Scientist: The target is a DUF86 domain-containing protein from Maricaulaceae.

Target sequence: MSRRSDHDWLADVLAEATLLASAIDTVSIAQFRDDPILQRAVQHKLQTIGEAAGKTSDETLAAIPDVPWPQVRGMRNRIVHGYFGIDPKTIWRTAVEEVPALAKAVRAYLDRNA

Starting minibinder: MDEKIKELLEKAKKAVSNPDKYSEEEIKAAKREFAEYAVEFFEKNGLVENLLALWPYSRKVLYGQ

In silico complex, binder last:
């Protein structure tokens, strides 16, 4: 049995976000749209990020106000419950534009609270 | 490795390596067929978390990147 702290959940967010950002750093929307493997892999990483954020307490998330945590948590629900899946352009934009900022903010928080 | 994944990967590699024999549409279709089957296989077998590790290999083999 393992017990997970808010720090552990945010460390997971950072690790997953970092891997995702690195994997798609040089990928164009055209390449992403034509790549079912990458689309599903990125979608799953976004789901995992949303799940970890969902398990982190509201108090801890409030200490990182630059991240739109309701939107981040919502990623898991949209992916898990999506009947037709999420539009590839939306997934790509989230991964390229929003995930790096999320990783930077979480990294700064974890560094301040080590 | 799943035998169907191997079969589809080899078909895609053959199409990519022989642009004189296959149209652009045929090459794209072969790549997509492999990718879609691989995703379905990983999904059904609880391996989706591993797709990101597979992707650089797939990209290198099929796109030369």
């Amino acid at each position: 049995m393992s017990r997970r702290s808010d720090h552990d959940w945010l460390a997971d967010v950072l690790a997953e976000a970092t891997l995702l950002a690195s994997a798609i750093d040089t990928v164009s929307i055209a390449q992403f749209r034509d790549d079912p493997i990458l689309q599903r892999a990125v979608q799953h990483k976004l789901q995992t990020i949303g799940e970890a954020a969902g398990k982190t307490s509201d108090e801890t998330l409030a200490a990182i106000p630059d991240v739109p945590w309701p939107q981040v948590r919502g990623m898991r629900n949209r992916i898990v419950h999506g009947y037709f899946g999420i539009d590839p352009k939306t997934i790509w934009r989230t991964a390229v534009e929003e995930v790096p900022a999320l990783a930077k903010a979480v990294r700064a928080y974890l560094d301040r609270n080590a | 490795m799943d035998e169907k994944i191997k079969e589809l990967l080899e078909k895609a590699k053959k199409a990519v390596s022989n642009p004189d024999k296959y149209s652009e549409e045929e090459i794209k279709a072969a790549k997509r067929e492999f990718a879609e089957y691989a995703v379905e296989f990983f999904e059904k077998n609880g391996l989706v978390e591993n797709l990101l590790a597979l992707w650089p290999y797939s990209r290198k083999v099929l796109y030369g990147q």

All structures and binding outcomes here are computational estimates, not measurements.

The first step is A35Q/W55Y on the binder. What happens?

Colleague: The design is predicted to bind more tightly and becomes the running best. Glutamine keeps alanine's packing against target P36 and I37. Tyrosine rests on target D35 and L38, giving up tryptophan's reach to V27 and I37 and its hydrogen bond to D35. Binder K28 also loses its salt bridge to target D34, so the contacts don't explain the gain.

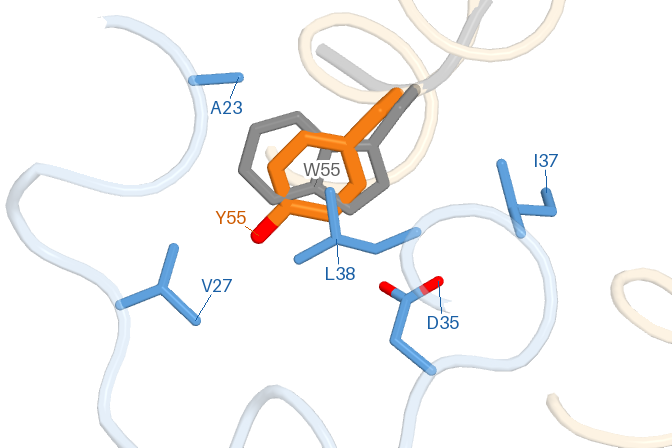
W55Y beside target V27, D35, I37 and L38, with the old side chain gray, the new one orange and target residues blue. Dashes in these pictures mark polar contacts in a single prediction; only those that persist from model to model count as bonds in the text.

Scientist: What about A29S?

Colleague: Predicted binding is about the same. Neither side chain at this helix 2 position steadily touches the target, and the running best keeps alanine.

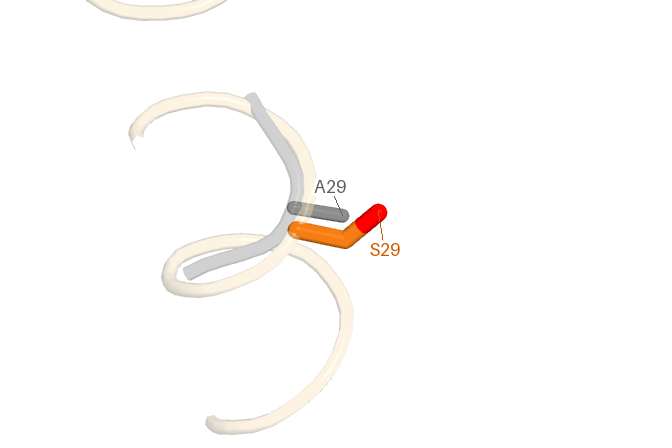
A29S, with no target residue near enough to draw.

Scientist: And V39T/R59V?

Colleague: That pair is predicted to bind much more weakly and is dropped. Binder V39 sits against target P36, I37 and R40, while R59 only grazes T26 and V27. A hydroxyl may suit valine's largely nonpolar site poorly, but the variant cannot be placed reliably, and either mutation could be responsible.

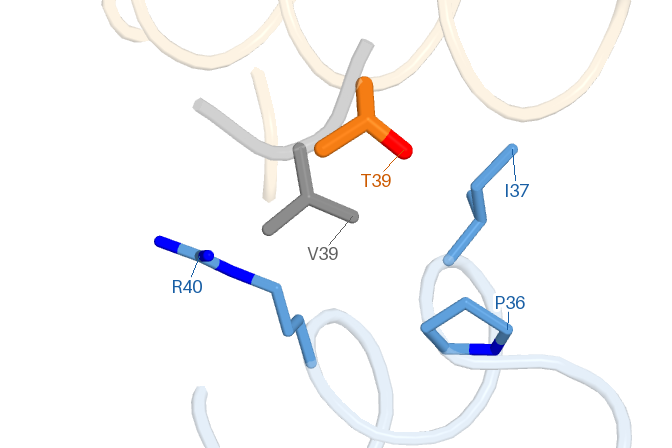
V39T with target P36, I37 and R40.

Scientist: How does E43V/V48E/Y55W fare?

Colleague: It is predicted to bind more tightly, and all three mutations join Q35 in the running best. The salt bridge to target R40 moves from binder position 43 in helix 2 to 48 in helix 3, which still lies against target H44. The restored tryptophan adds target V27 and Q31 to D35 and L38. Binder Q35 and R59 gain hydrogen bonds to target D35 and T26, respectively. Both the relocated charge and the broader ring may contribute.

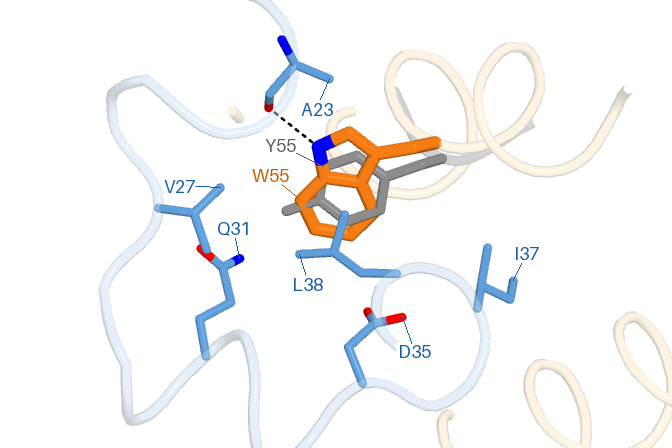
Y55W among target V27, Q31, D35 and L38.

Scientist: What does E49T/L52W/R59V do?

Colleague: Binding is predicted to be much weaker, so the running best stands. Binder L52 fits against target L19, A23, A41 and K45; tryptophan trades L19 for L20 and V42, and may be too bulky. Binder T49 only brushes target H44, losing glutamate's faint contact with K45. Hydrogen bonds from binder R59 to target T26 and binder Y63 to target D35 also disappear.

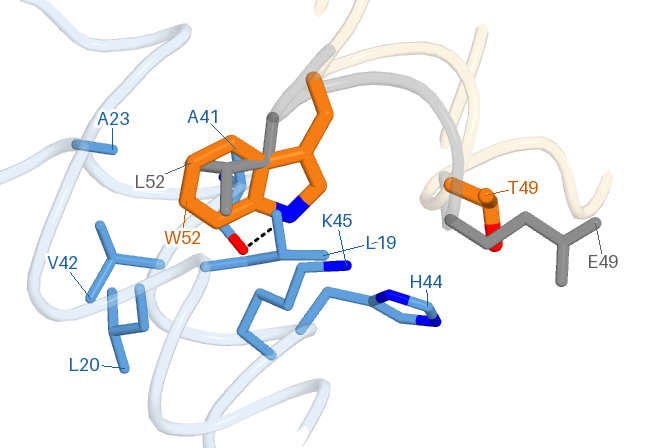
L52W and E49T near target L19, L20, A23, A41, V42, H44 and K45.

Scientist: The next step is Q35I/E48A/W55K.

Colleague: It is predicted to bind far more weakly and is discarded. No dependable bound arrangement emerges. The mutations remove the amide that bonds to target D35, the acid paired with R40 and the ring covering V27 and L38, and any of those losses could matter.

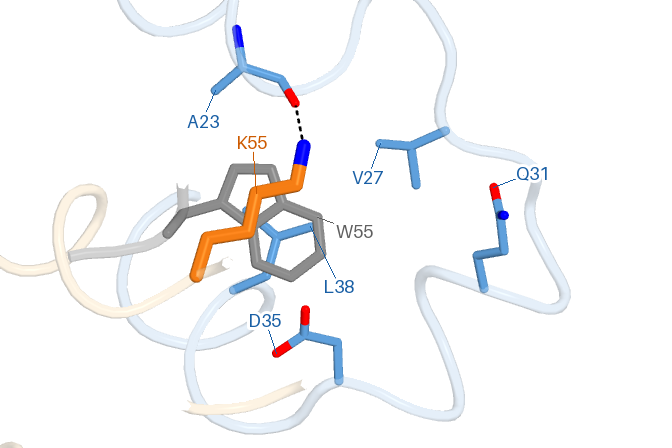
W55K with target V27, Q31, D35 and L38.

Scientist: And Q35F/S58A?

Colleague: Much weaker binding is predicted, so neither is kept. Phenylalanine cannot make glutamine's hydrogen bond to target D35, whereas binder S58 only skims target I37. With the variant's placement uncertain, the cause stays open.

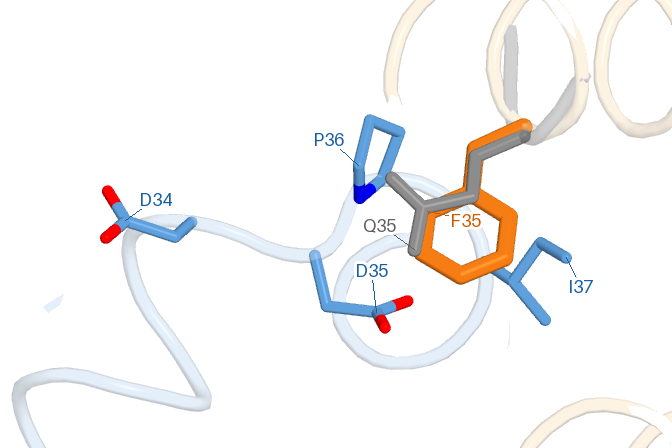
Q35F laid onto the earlier design's pose, beside target D34, D35, P36 and I37.

Scientist: What about L54F alone?

Colleague: It is predicted to bind about as tightly, and leucine stays. Both side chains reach target I37 from helix 3, suggesting room for either hydrophobic shape. Elsewhere, binder W55 gains a hydrogen bond to target D35 as Q35 loses its own.

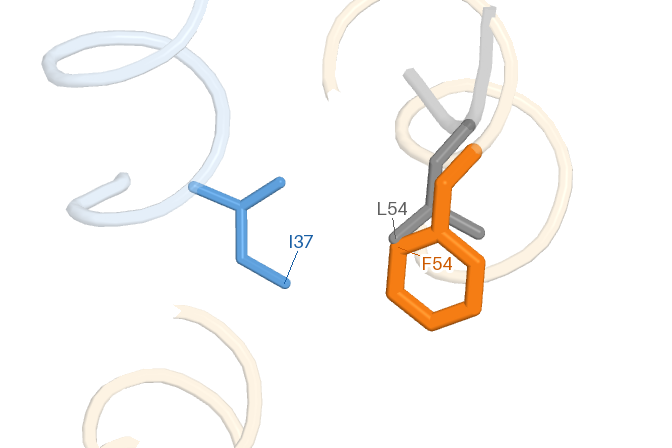
L54F next to target I37.

Scientist: How about E48Q/Y63F?

Colleague: This variant is predicted to bind much more weakly and is set aside. Binder Q48 still meets target H44 but lacks the charge for a salt bridge with R40. Binder F63 lacks the hydroxyl that bonds to target D35. Shapes change little, which points to polar interactions without singling out either.

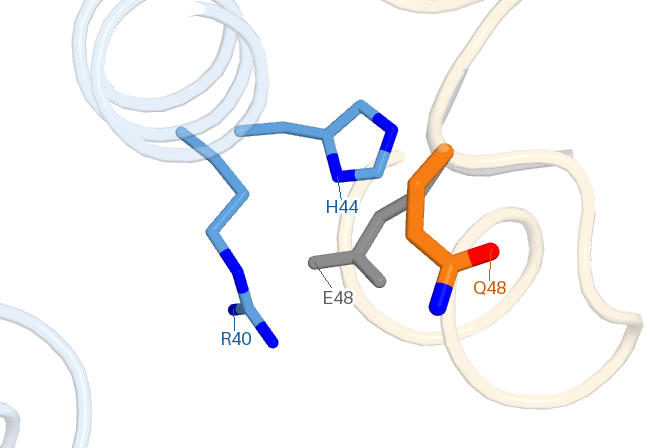
E48Q with target R40 and H44.

Scientist: What comes of K28R/V39I/E48K?

Colleague: The prediction is much weaker binding, and none is retained. Binder position 28 has no steady contact either way, and I39 keeps target P36 and I37 but loses R40. Binder K48 still touches target H44, but replaces R40's acidic partner with a positive charge that plausibly repels it.

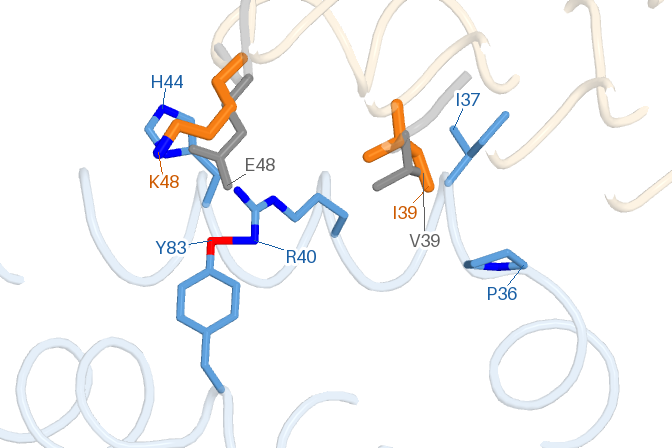
V39I and E48K near target P36, I37, R40 and H44.

Scientist: And the single mutation W55H?

Colleague: It is predicted to bind far more weakly, so tryptophan remains. Histidine hydrogen-bonds to target D35 and touches L38, but no longer covers V27 or Q31. Binder Q35 and R59 lose their hydrogen bonds too. A small polar ring apparently cannot replace tryptophan's broad surface.

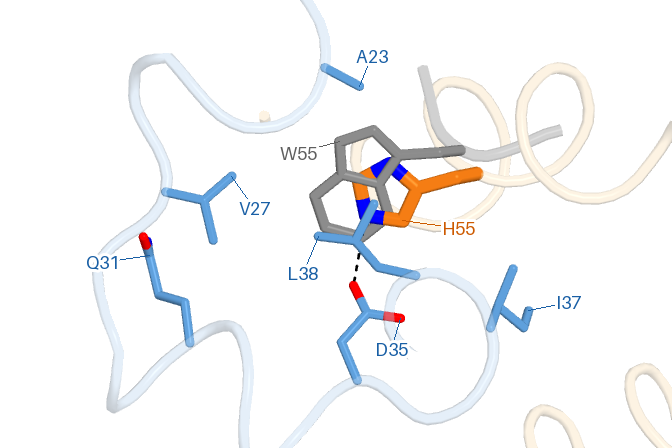
W55H among target V27, Q31, D35 and L38.

Scientist: Next is V43T/W55Y/S58R.

Colleague: Together they are predicted to bind much more weakly, leaving the running best unchanged. Binder T43 gains a hydrogen bond to target R40, and R58, like serine, hardly reaches I37. Tyrosine bonds to target D35 but loses V27, Q31 and L38. That lost packing may hurt, although tyrosine is also part of the favorable first step.

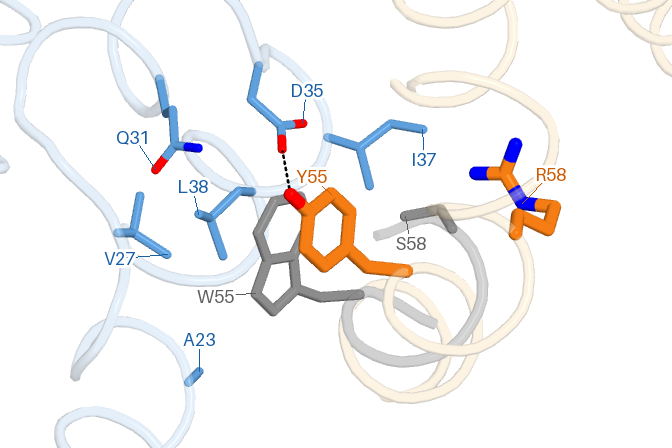
W55Y and S58R with target V27, Q31, D35, I37 and L38.

Scientist: What about Q35N/W55E/R59N?

Colleague: Predicted binding is far weaker, so these are dropped. There is no trustworthy complex to inspect. Glutamate might be repelled by target D35 where tryptophan packs, and the shorter asparagines might fall short of target D35 and T26.

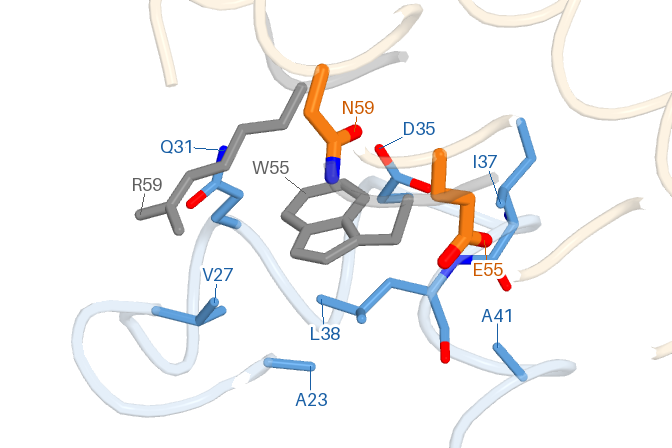
W55E and R59N laid onto the earlier design's pose, near target V27, Q31, D35 and L38.

Scientist: How does Q35K do?

Colleague: It is predicted to bind more weakly, and glutamine stays. Lysine keeps target P36 and I37 and turns the hydrogen bond with D35 into a salt bridge. However, binder W55 shifts its packing from target Q31 and D35 to I37, and binder R59 loses its bond to target T26's backbone. The new charge pair may not repay the cost of shedding water.

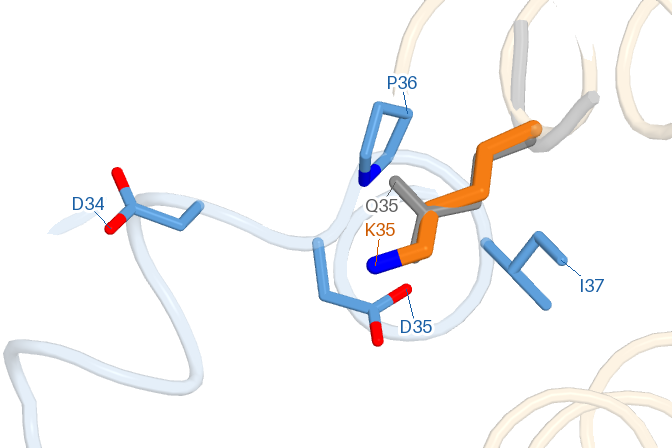
Q35K beside target D34, D35, P36 and I37.

Scientist: And Q35H/Y63V?

Colleague: That design is predicted to bind much more weakly and isn't carried forward. Histidine preserves packing against target P36 and I37, but valine has no steady contact. Both positions lose their hydrogen bonds to target D35, and a new one from binder W55 seemingly doesn't compensate.

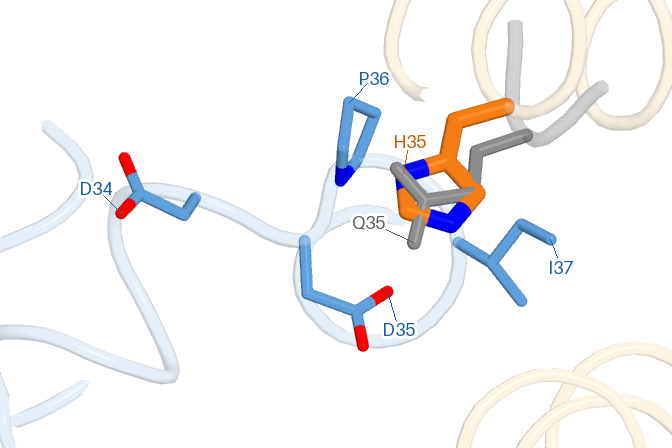
Q35H beside target D34, D35, P36 and I37.

Scientist: What happens with F34L?

Colleague: Weaker binding is expected, so phenylalanine is kept. Its light touch on target I37 from helix 2 vanishes with leucine, while binder A38 and L51 gain contact there. The contacts don't clearly explain the decline.

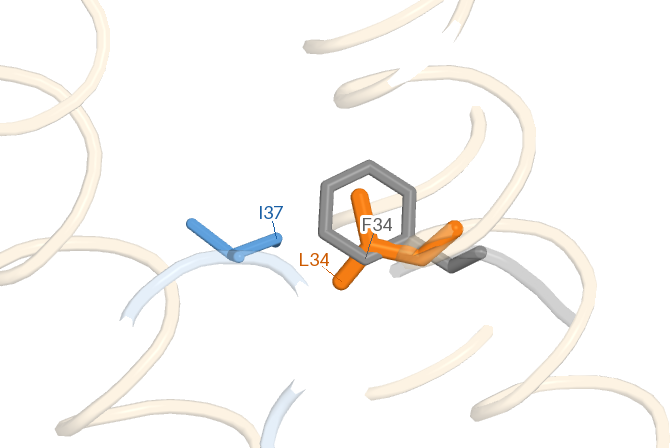
F34L near target I37.

Scientist: What of E48R/R59Y?

Colleague: The pair is predicted to bind far more weakly and is rejected. Its bound position is unresolved, but arginine would put a like charge near target R40, and tyrosine may not reproduce binder R59's hydrogen bonds to target T26.

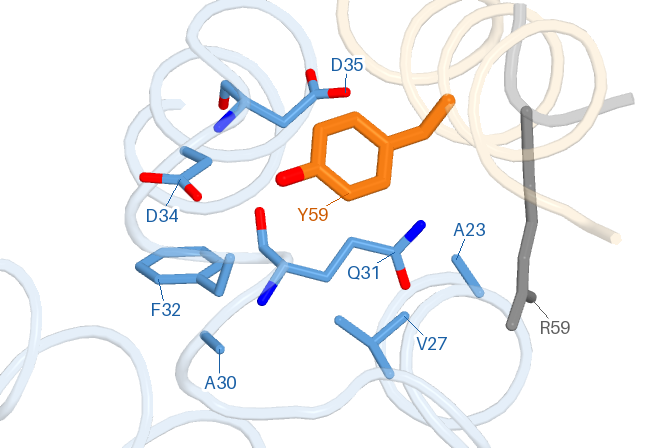
R59Y laid onto the earlier design's pose, with target residues including V27, Q31 and D35.

Scientist: And V43T by itself?

Colleague: It is predicted to bind more weakly, so valine stays. Threonine hydrogen-bonds to target R40, which valine merely grazes. The contacts alone don't account for this; perhaps the hydroxyl gives up better bonds with water.

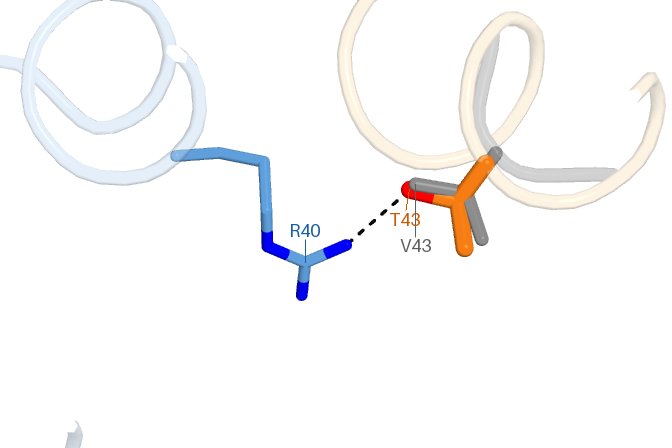
V43T next to target R40.

Scientist: What does P56K do?

Colleague: This mutant is predicted to bind more tightly and becomes the running best. Proline has no steady contact, and lysine only brushes target L19, so the benefit may come from removing a proline from helix 3. Binder F34 and W55 now pack against target I37 while L54 lets go. Binder W55 also leaves target Q31 and takes over from binder Q35 in hydrogen-bonding to target D35.

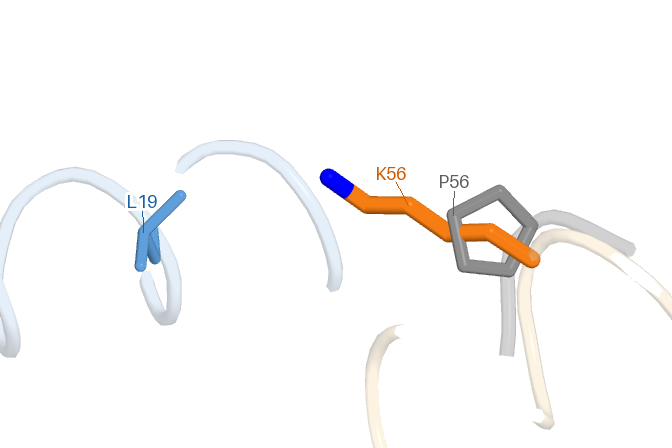
P56K near target L19.

Scientist: Which design is best overall?

Colleague: A35Q/E43V/V48E/P56K, which is predicted to bind much more tightly than the start, with a confidently modelled interface.

Its sequence is: MDEKIKELLEKAKKAVSNPDKYSEEEIKAAKREFQEYAVEFFVKNGLEENLLALWKYSRKVLYGQ

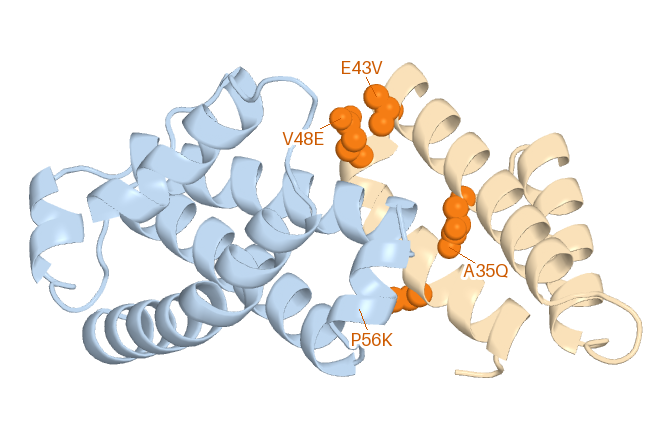
The final complex, with the target pale blue, the binder pale orange and side chains that differ from the start as orange spheres.

Scientist: So what does this target want from a binder?

Colleague: The predictions favor mostly hydrophobic packing from two helices, plus a well-placed acid. On binder helix 2, R32, F34, Q35 and V39 cover target P36 and I37, with glutamine preferred to lysine at 35. Binder V43 rests on target R40 and does better than threonine.

On helix 3, they favor glutamate at 48, pairing with target R40 beside H44. Leucines at 51 and 52 lie around target A41, and a large aromatic at 55, tryptophan in the best design, spans target A23, V27, I37 and L38 while bonding to D35. Lysine beats proline at 56.

They disfavor histidine at binder position 55 and leucine at 34. Charge at 55, loss of the acid at 48 and replacement of R59 or Y63 also look risky, though those appear only in combined mutations. An added hydrogen bond or salt bridge does not by itself ensure tighter predicted binding.